# Designing a minibinder against a MarR-type helix-turn-helix protein

The site on this HTH marR-type domain-containing protein mixes positively charged arginines, polar side chains, exposed backbone and small hydrophobic patches. A binder has to cover the nonpolar surface while giving polar groups partners that make up for the water they lose. The design here is a 65-residue helical minibinder that meets the site mainly with its first helix, supported by its third.

Target sequence: MGNAALQKREFEALSQFRYQLRRFMRFSEQVTRRSGITPLQYLLLLHIKGFPGRSWATVGELAERLQAQHHGVVALISRCETREWVTREQGRADRREVEVHLTAKGERMVSKMAKLHRDELLNLEGGFLLPRLQELQQE

Starting binder sequence: MISAEELEKLKYDAHEFLDEVDVHGILDSQQGEVKAFAKALKKAYEQTGDEEAKSLLNDALKYIR

Here is the predicted structure of the unmutated complex.
């Protein structure tokens, strides 16, 4: 194993991962369109619902989770607020922070979408797992 | 006259486009598309009075050069 070049099995693992990722993303695009929520709007709701240790997140925390520009996330939150999926609240711990909370309508939407996505993940052959290079190299 | 189905499709497509350009920025190659959305949304608002179409139109206009 003194060769710096990738092995065939490593290319196969990288290829399989990108294939499964694209299939999952295409699935997500399909189910979100059918439900009238965009993929980014769904991800916003999901990151609020799934934020570690609480049921809300700040604008900055959501921008980090979305890997997006702060002002673009502000616009996204505003569109979700107009759709009545989220509300903005002034932070209790830090009055300078804006907390983004799900409404009951937002809870129902993200729950519906998350169930569909969970079921698709469970159906993927071999699971949606990141390759571990040491395991690949042991073959 | 735009149908209810056509209106909902237009609004969804506009939402999808605007979410992406808000988050990632607009490319020069997308100027034709944003102008087409603005034109269609303006017509839809004029025909229906749909307030969401008006809101989406206003968002799209921010990107037009």
């Amino acid at each position: 194993m003194g060769n710096a070049a990738l092995q065939k099995r490593e290319f196969e693992a990288l290829s399989q991962f990108r294939y499964q990722l694209r299939r999952f993303m295409r699935f997500s695009e399909q189910v979100t369109r059918r439900s009238g929520i965009t993929p980014l709007q769904y991800l916003l709701l999901l990151h609020i619902k799934g934020f570690p240790g609480r049921s809300w997140a700040t604008v900055g925390e959501l921008a980090e989770r979305l890997q997006a520009q702060h002002h673009g996330v502000v616009a996204l939150i505003s569109r979700c607020e107009t759709r009545e999926w989220v509300t903005r609240e002034q932070g209790r711990a830090d009055r300078r922070e804006v907390e983004v909370h799900l409404t009951a309508k937002g809870e129902r939407m993200v729950s519906k979408m998350a169930k569909l996505h969970r079921d698709e993940l469970l159906n993927l052959e071999g699971g949606f797992l990141l390759p571990r290079l040491q395991e690949l190299q042991q073959e | 006259m735009i149908s209810a189905e056509e209106l909902e499709k237009l609004k969804y497509d506009a939402h999808e486009f605007l979410d992406e350009v808000d988050v990632h920025g607009i490319l020069d190659s997308q100027q034709g598309e944003v102008k087409a959305f603005a034109k269609a949304l303006k017509k839809a608002y004029e025909q229906t009075g749909d307030e969401e179409a008006k809101s989406l139109l206003n968002d799209a206009l921010k990107y037009i050069r």

All structures are models, and every statement about binding is a prediction drawn from them, not a measurement. Each round starts from the best design so far and is compared with it. Substitutions are always in the binder.

## Round 1: H15N

H15, in the binder's first helix, hydrogen-bonds to the target's Q41 and rests against its R79. Asparagine here is predicted to stabilize the complex, and H15N is carried forward.

N15 keeps the bond to Q41 but leaves R79. The backbone of binder L18 now hydrogen-bonds to that arginine, and binder D19 settles against Q41. The smaller side chain probably lets its neighbours fit more closely.

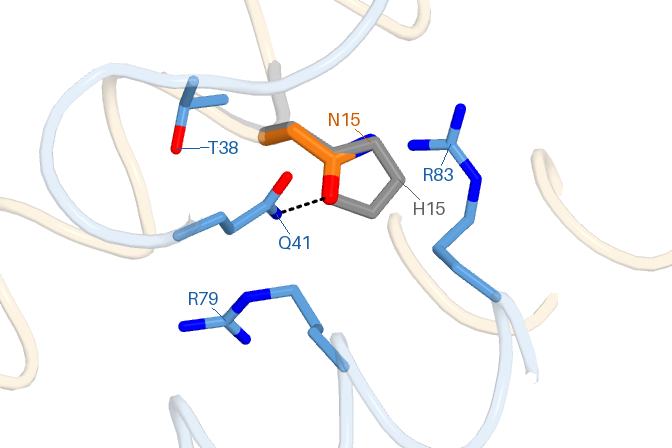
H15N with target T38, Q41, R79 and R83, showing the old side chain in gray, the new one in orange and target residues in blue. Only one of the repeated predictions is pictured each time, with dashes for its possible hydrogen bonds; only those that persist from model to model count as bonds in the text.

## Round 2: E20Q

E20, also in the first helix, lies against the target's L40. Swapping it for its neutral amide leaves predicted stability essentially unchanged, so E20 stays.

Q20 only grazes L40. Neither that contact nor the negative charge seems to matter much, unless their effects cancel.

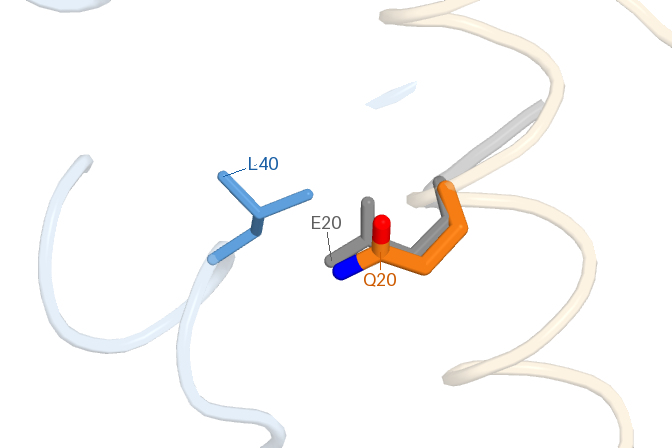
E20Q beside target L40.

## Round 3: D22W

D22 sits against the target's G72 and A75 and forms a salt bridge with its R79. Tryptophan is predicted to destabilize the complex severely and is discarded.

W22 reaches target L40, A68, G72 and V73. Around target R79, the salt bridge and the bond from binder L18 disappear, while binder N15 and L56 make new contacts. The bulky ring probably disturbs how the helix sits, at a cost the added hydrophobic contact cannot repay.

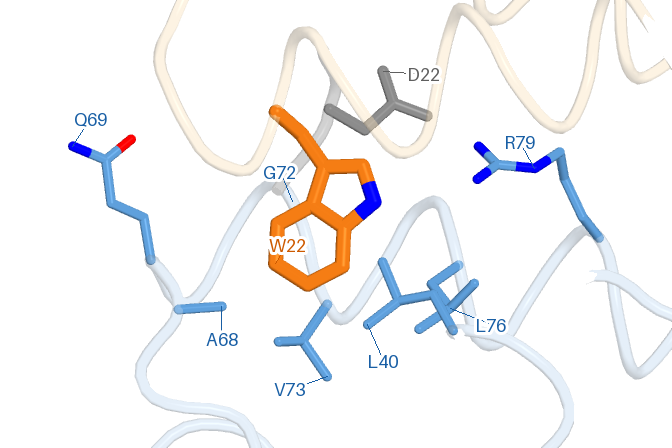
D22W with target L40, A68, G72, V73 and R79.

## Round 4: E16P

E16, within the first helix, forms a salt bridge with the target's R33. With proline, the prediction is a strongly destabilized complex, and the substitution is dropped.

The model yields no reliable binding arrangement, so there are no new contacts to read. Proline lacks the backbone NH that a helix needs, and likely distorts the main binding helix.

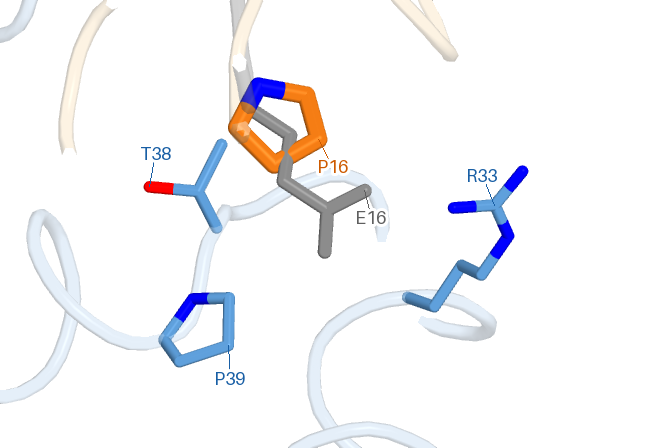
E16P with target R33, T38 and P39.

## Round 5: Y12T

Y12, in the first helix, lies across the target's R33, G36, I37 and T38 and hydrogen-bonds to the backbone of R33 and I37. Threonine is predicted to destabilize the complex greatly, so tyrosine remains.

T12 barely reaches R33. It appears too short either to cover this helix end and loop or to bring its hydroxyl to their backbone.

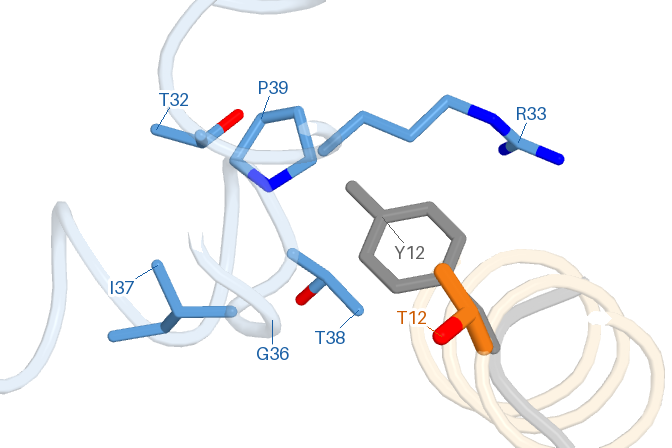
Y12T with target R33, G36, I37 and T38.

## Round 6: V23M

V23, late in the first helix, touches the target's L40 and A68. Methionine makes no appreciable difference to predicted stability and is not kept.

M23 contacts target A68, G72, V73 and L76 but leaves L40. Binder E52 picks up target T82, while binder D19 loses its packing against target Q41. This looks like an even trade between hydrophobic fits.

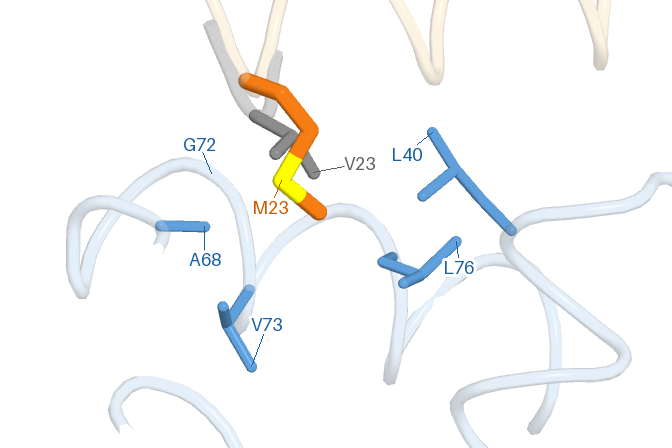
V23M with target L40, A68, G72, V73 and L76.

## Round 7: E20R

E20 still rests against the target's L40. Reversing its charge is predicted to stabilize the complex, and E20R joins the best design so far.

R20 hardly meets L40, and binder E16 exchanges its salt bridge with target R33 for contact with target T38. These contacts do not clearly explain the gain. Since neutral glutamine made no difference, the positive charge may help, perhaps by pairing with acidic neighbours on the binder's own helix.

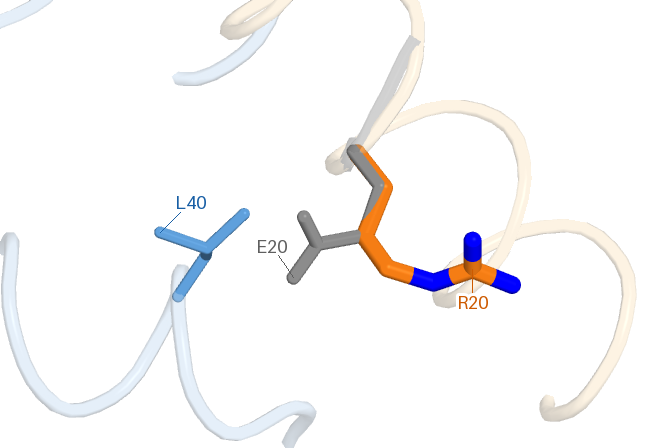
E20R beside target L40.

## Round 8: D22N

D22 contacts the target's G72 and A75 and pairs with its R79. Predicted stability is about the same with asparagine, and D22 is retained.

N22 touches only A75. Target R79 loses its salt bridges to binder positions 19 and 22 and its bond to binder L18, and D19 packs less against target Q41. Meanwhile, binder V23 and H24 gain backbone hydrogen bonds with target Q69, and binder R20 meets target L40. These gains may offset the losses, which suggests that tryptophan's problem was bulk more than lost charge.

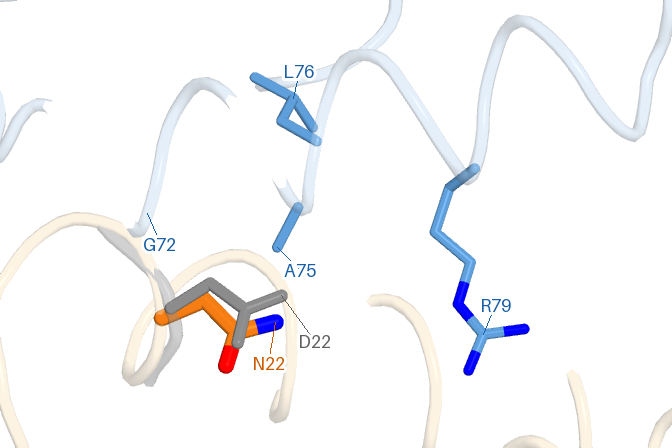
D22N with target G72, A75, L76 and R79.

## Round 9: Y12F+R20E+L61E

Y12 covers and hydrogen-bonds to the target's R33–T38 stretch, R20 grazes its L40, and L61, in the third helix, has no lasting target contact. Together the substitutions are predicted to destabilize the complex, and none is kept.

F12 covers the same residues without the hydrogen bonds. E20 returns to L40, binder E16 switches from target T38 back to R33, and E61 stays off the target. Losing the hydroxyl and undoing round 7 are both plausible costs, but they cannot be separated from each other or from L61E.

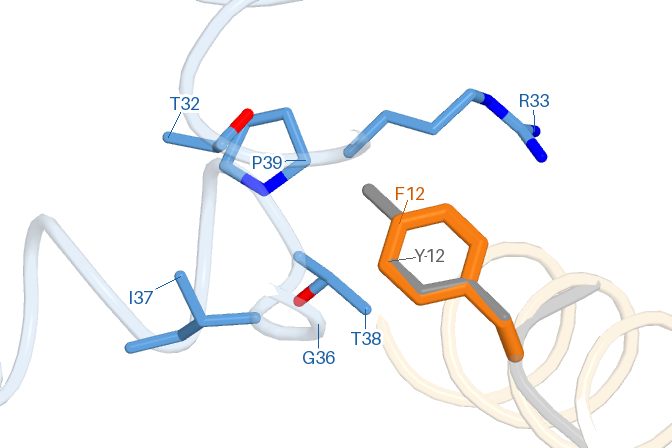
Y12F with target R33, G36, I37 and T38.

## Round 10: D19E

D19, in the first helix, hydrogen-bonds to the target's T38 and Q41, lies against L40, Q41 and L76, and forms a salt bridge with R79. Lengthening it by a methylene is predicted to destabilize the complex sharply, so aspartate stays.

E19 still reaches T38, L40 and L76 but loses Q41 and R79. Binder L18 also lets go of target R79, and binder D22 lifts off target G72 and A75, although binder E16 regains target R33. The charge is the same, so the likely cause is a side chain too long for this tight network.

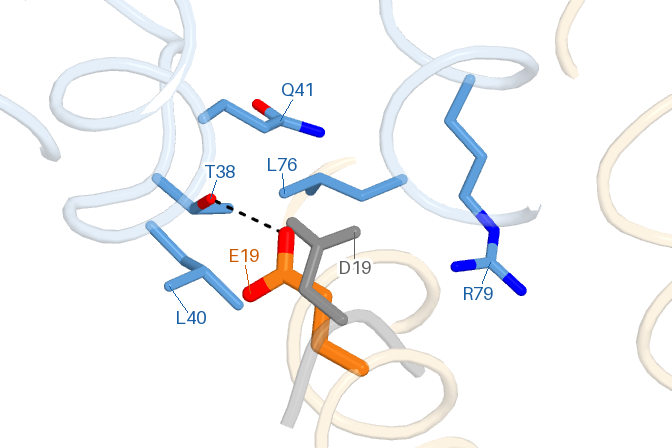
D19E with target T38, L40, Q41, L76 and R79.

## Round 11: Y12W+R20E+D59E

Y12 bonds to the backbone of the target's R33 and I37, R20 skims its L40, and D59, in the third helix, pairs with its R79. A large destabilization is predicted for the combination, which is set aside.

W12 keeps the bond to I37 and extends to target P39, but loses the bond to R33. E59 scarcely reaches R79, E20 rests on L40, and binder E16 leaves target T38. The lost hydrogen bond, lost salt bridge and reversal of round 7 could each contribute.

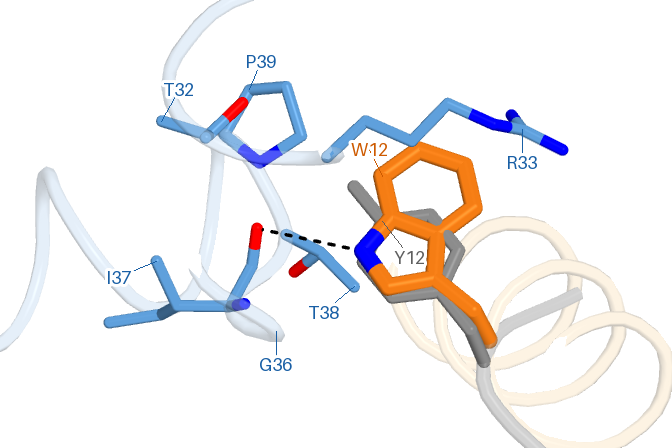
Y12W with target R33, G36, I37, T38 and P39.

## Round 12: K9H+D19E+D22S

K9, in the first helix, sits near the like-charged target R33. D19 links the target's T38, Q41 and R79, and D22 meets its G72, A75 and R79. This set is predicted to destabilize the complex heavily and is not adopted.

H9 and S22 only brush the target. E19 bonds to T38 and Q41, but neither it nor S22 forms a salt bridge with R79. Binder N15, L18 and E52 lose their polar links to target Q41, R79 and R83, respectively, while binder V23 gains contacts with target Q69 and G72. D19E was costly alone and is the likeliest cause, leaving the other effects unresolved.

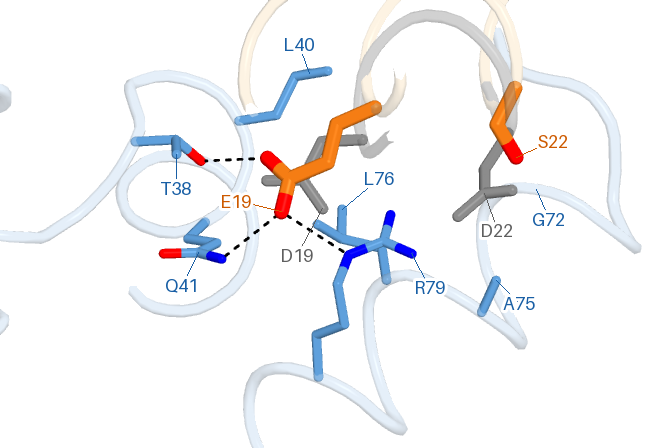
D19E+D22S with target T38, Q41, G72, A75 and R79.

## Round 13: E5K

E5, near the binder's N-terminus, has no persistent contact with the target. Lysine is predicted to leave stability much as it is, and E5 remains.

K5 also stays clear of the target, probably too far away for its charge to matter.

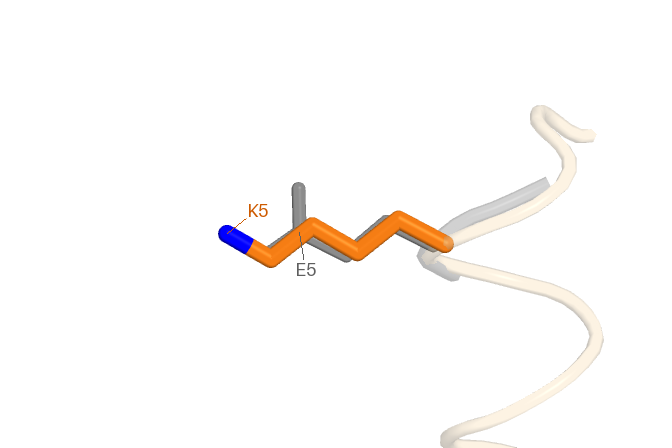
E5K, with no target residue close enough to draw.

## Round 14: E16N+I26M+V34A

E16 now touches the target's T38, while I26, in a loop, and V34, in the second helix, lie off the interface. The combination is predicted to stabilize the complex and becomes the best design so far.

N16 keeps the T38 contact, and neither M26 nor A34 engages the target. The contacts offer no explanation, and no single substitution can take the credit. Position 16 evidently tolerates a neutral side chain.

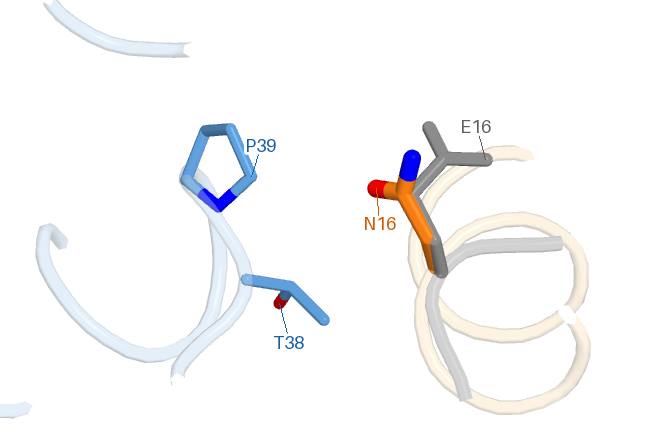
E16N with target T38 and P39.

## Round 15: Y63K

Y63, near the end of the third helix, makes no consistent contact with the target. Lysine here is predicted to stabilize the complex and is carried forward.

K63 does not engage the target either, so any benefit is presumably indirect. Lysine favors helices and may suit the binder's own fold better.

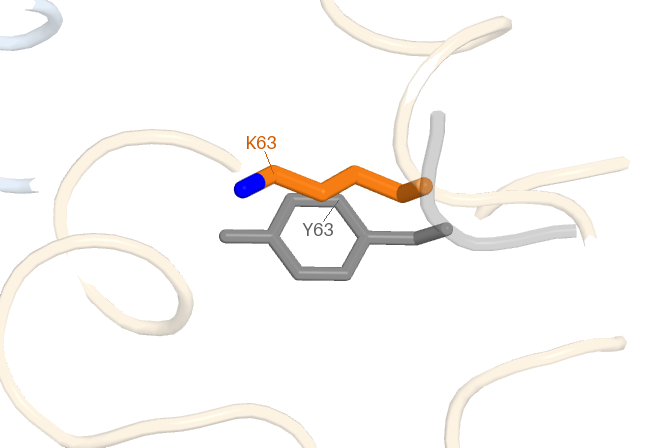
Y63K, with no target residue close enough to draw.

## Round 16: D13E

D13, in the first helix, forms a salt bridge with the target's R33. Glutamate has little effect on predicted stability, so D13 stays.

E13 makes the same salt bridge. Unlike the crowded position 19, this pairing with a flexible arginine seems to accommodate either length.

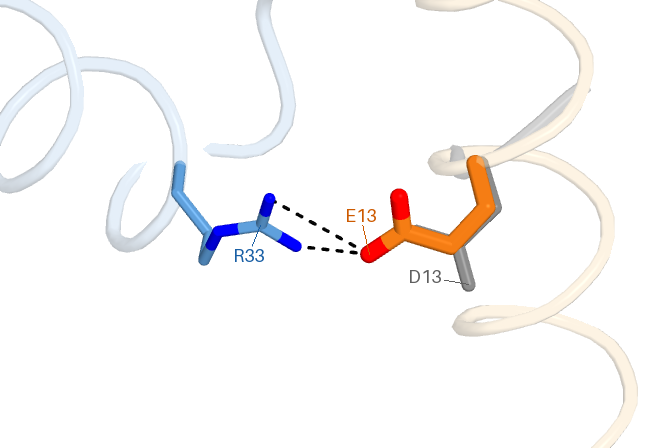
D13E beside target R33.

## The resulting design

The best design overall carries H15N+E16N+E20R+I26M+V34A+Y63K. It is predicted to form a far more stable complex than the starting binder, with a confidently modelled interface.

Final binder sequence: MISAEELEKLKYDANNFLDRVDVHGMLDSQQGEAKAFAKALKKAYEQTGDEEAKSLLNDALKKIR

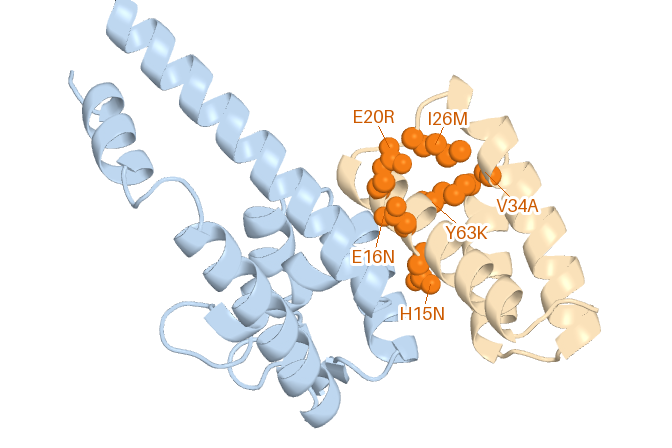
The whole final complex, with the target in pale blue, the binder in pale orange and side chains that differ from the start as orange spheres.

## What this target wants from a binder

The predictions favor an unbroken first helix anchored at binder positions 12 and 19. Tyrosine at 12 both covers the target's R33–T38 stretch and bonds to its backbone. Aspartate at 19 has the reach to join target T38, Q41 and R79 at once, supported by a compact asparagine at 15 that bonds to Q41.

Around these anchors, the models accept aspartate or asparagine at binder position 22, valine or methionine at 23, and either acid at 13. Binder E52 and D59 pair with target R83 and R79, though neither is tested alone. Arginine at 20 and lysine at 63 are favored despite little or no target contact.

The predictions argue against proline at binder position 16, a short side chain at 12, a longer acid at 19 and a bulky ring at 22. Extra hydrophobic contact brings no predicted gain at 22 or 23, where fitting the existing polar network appears to matter more.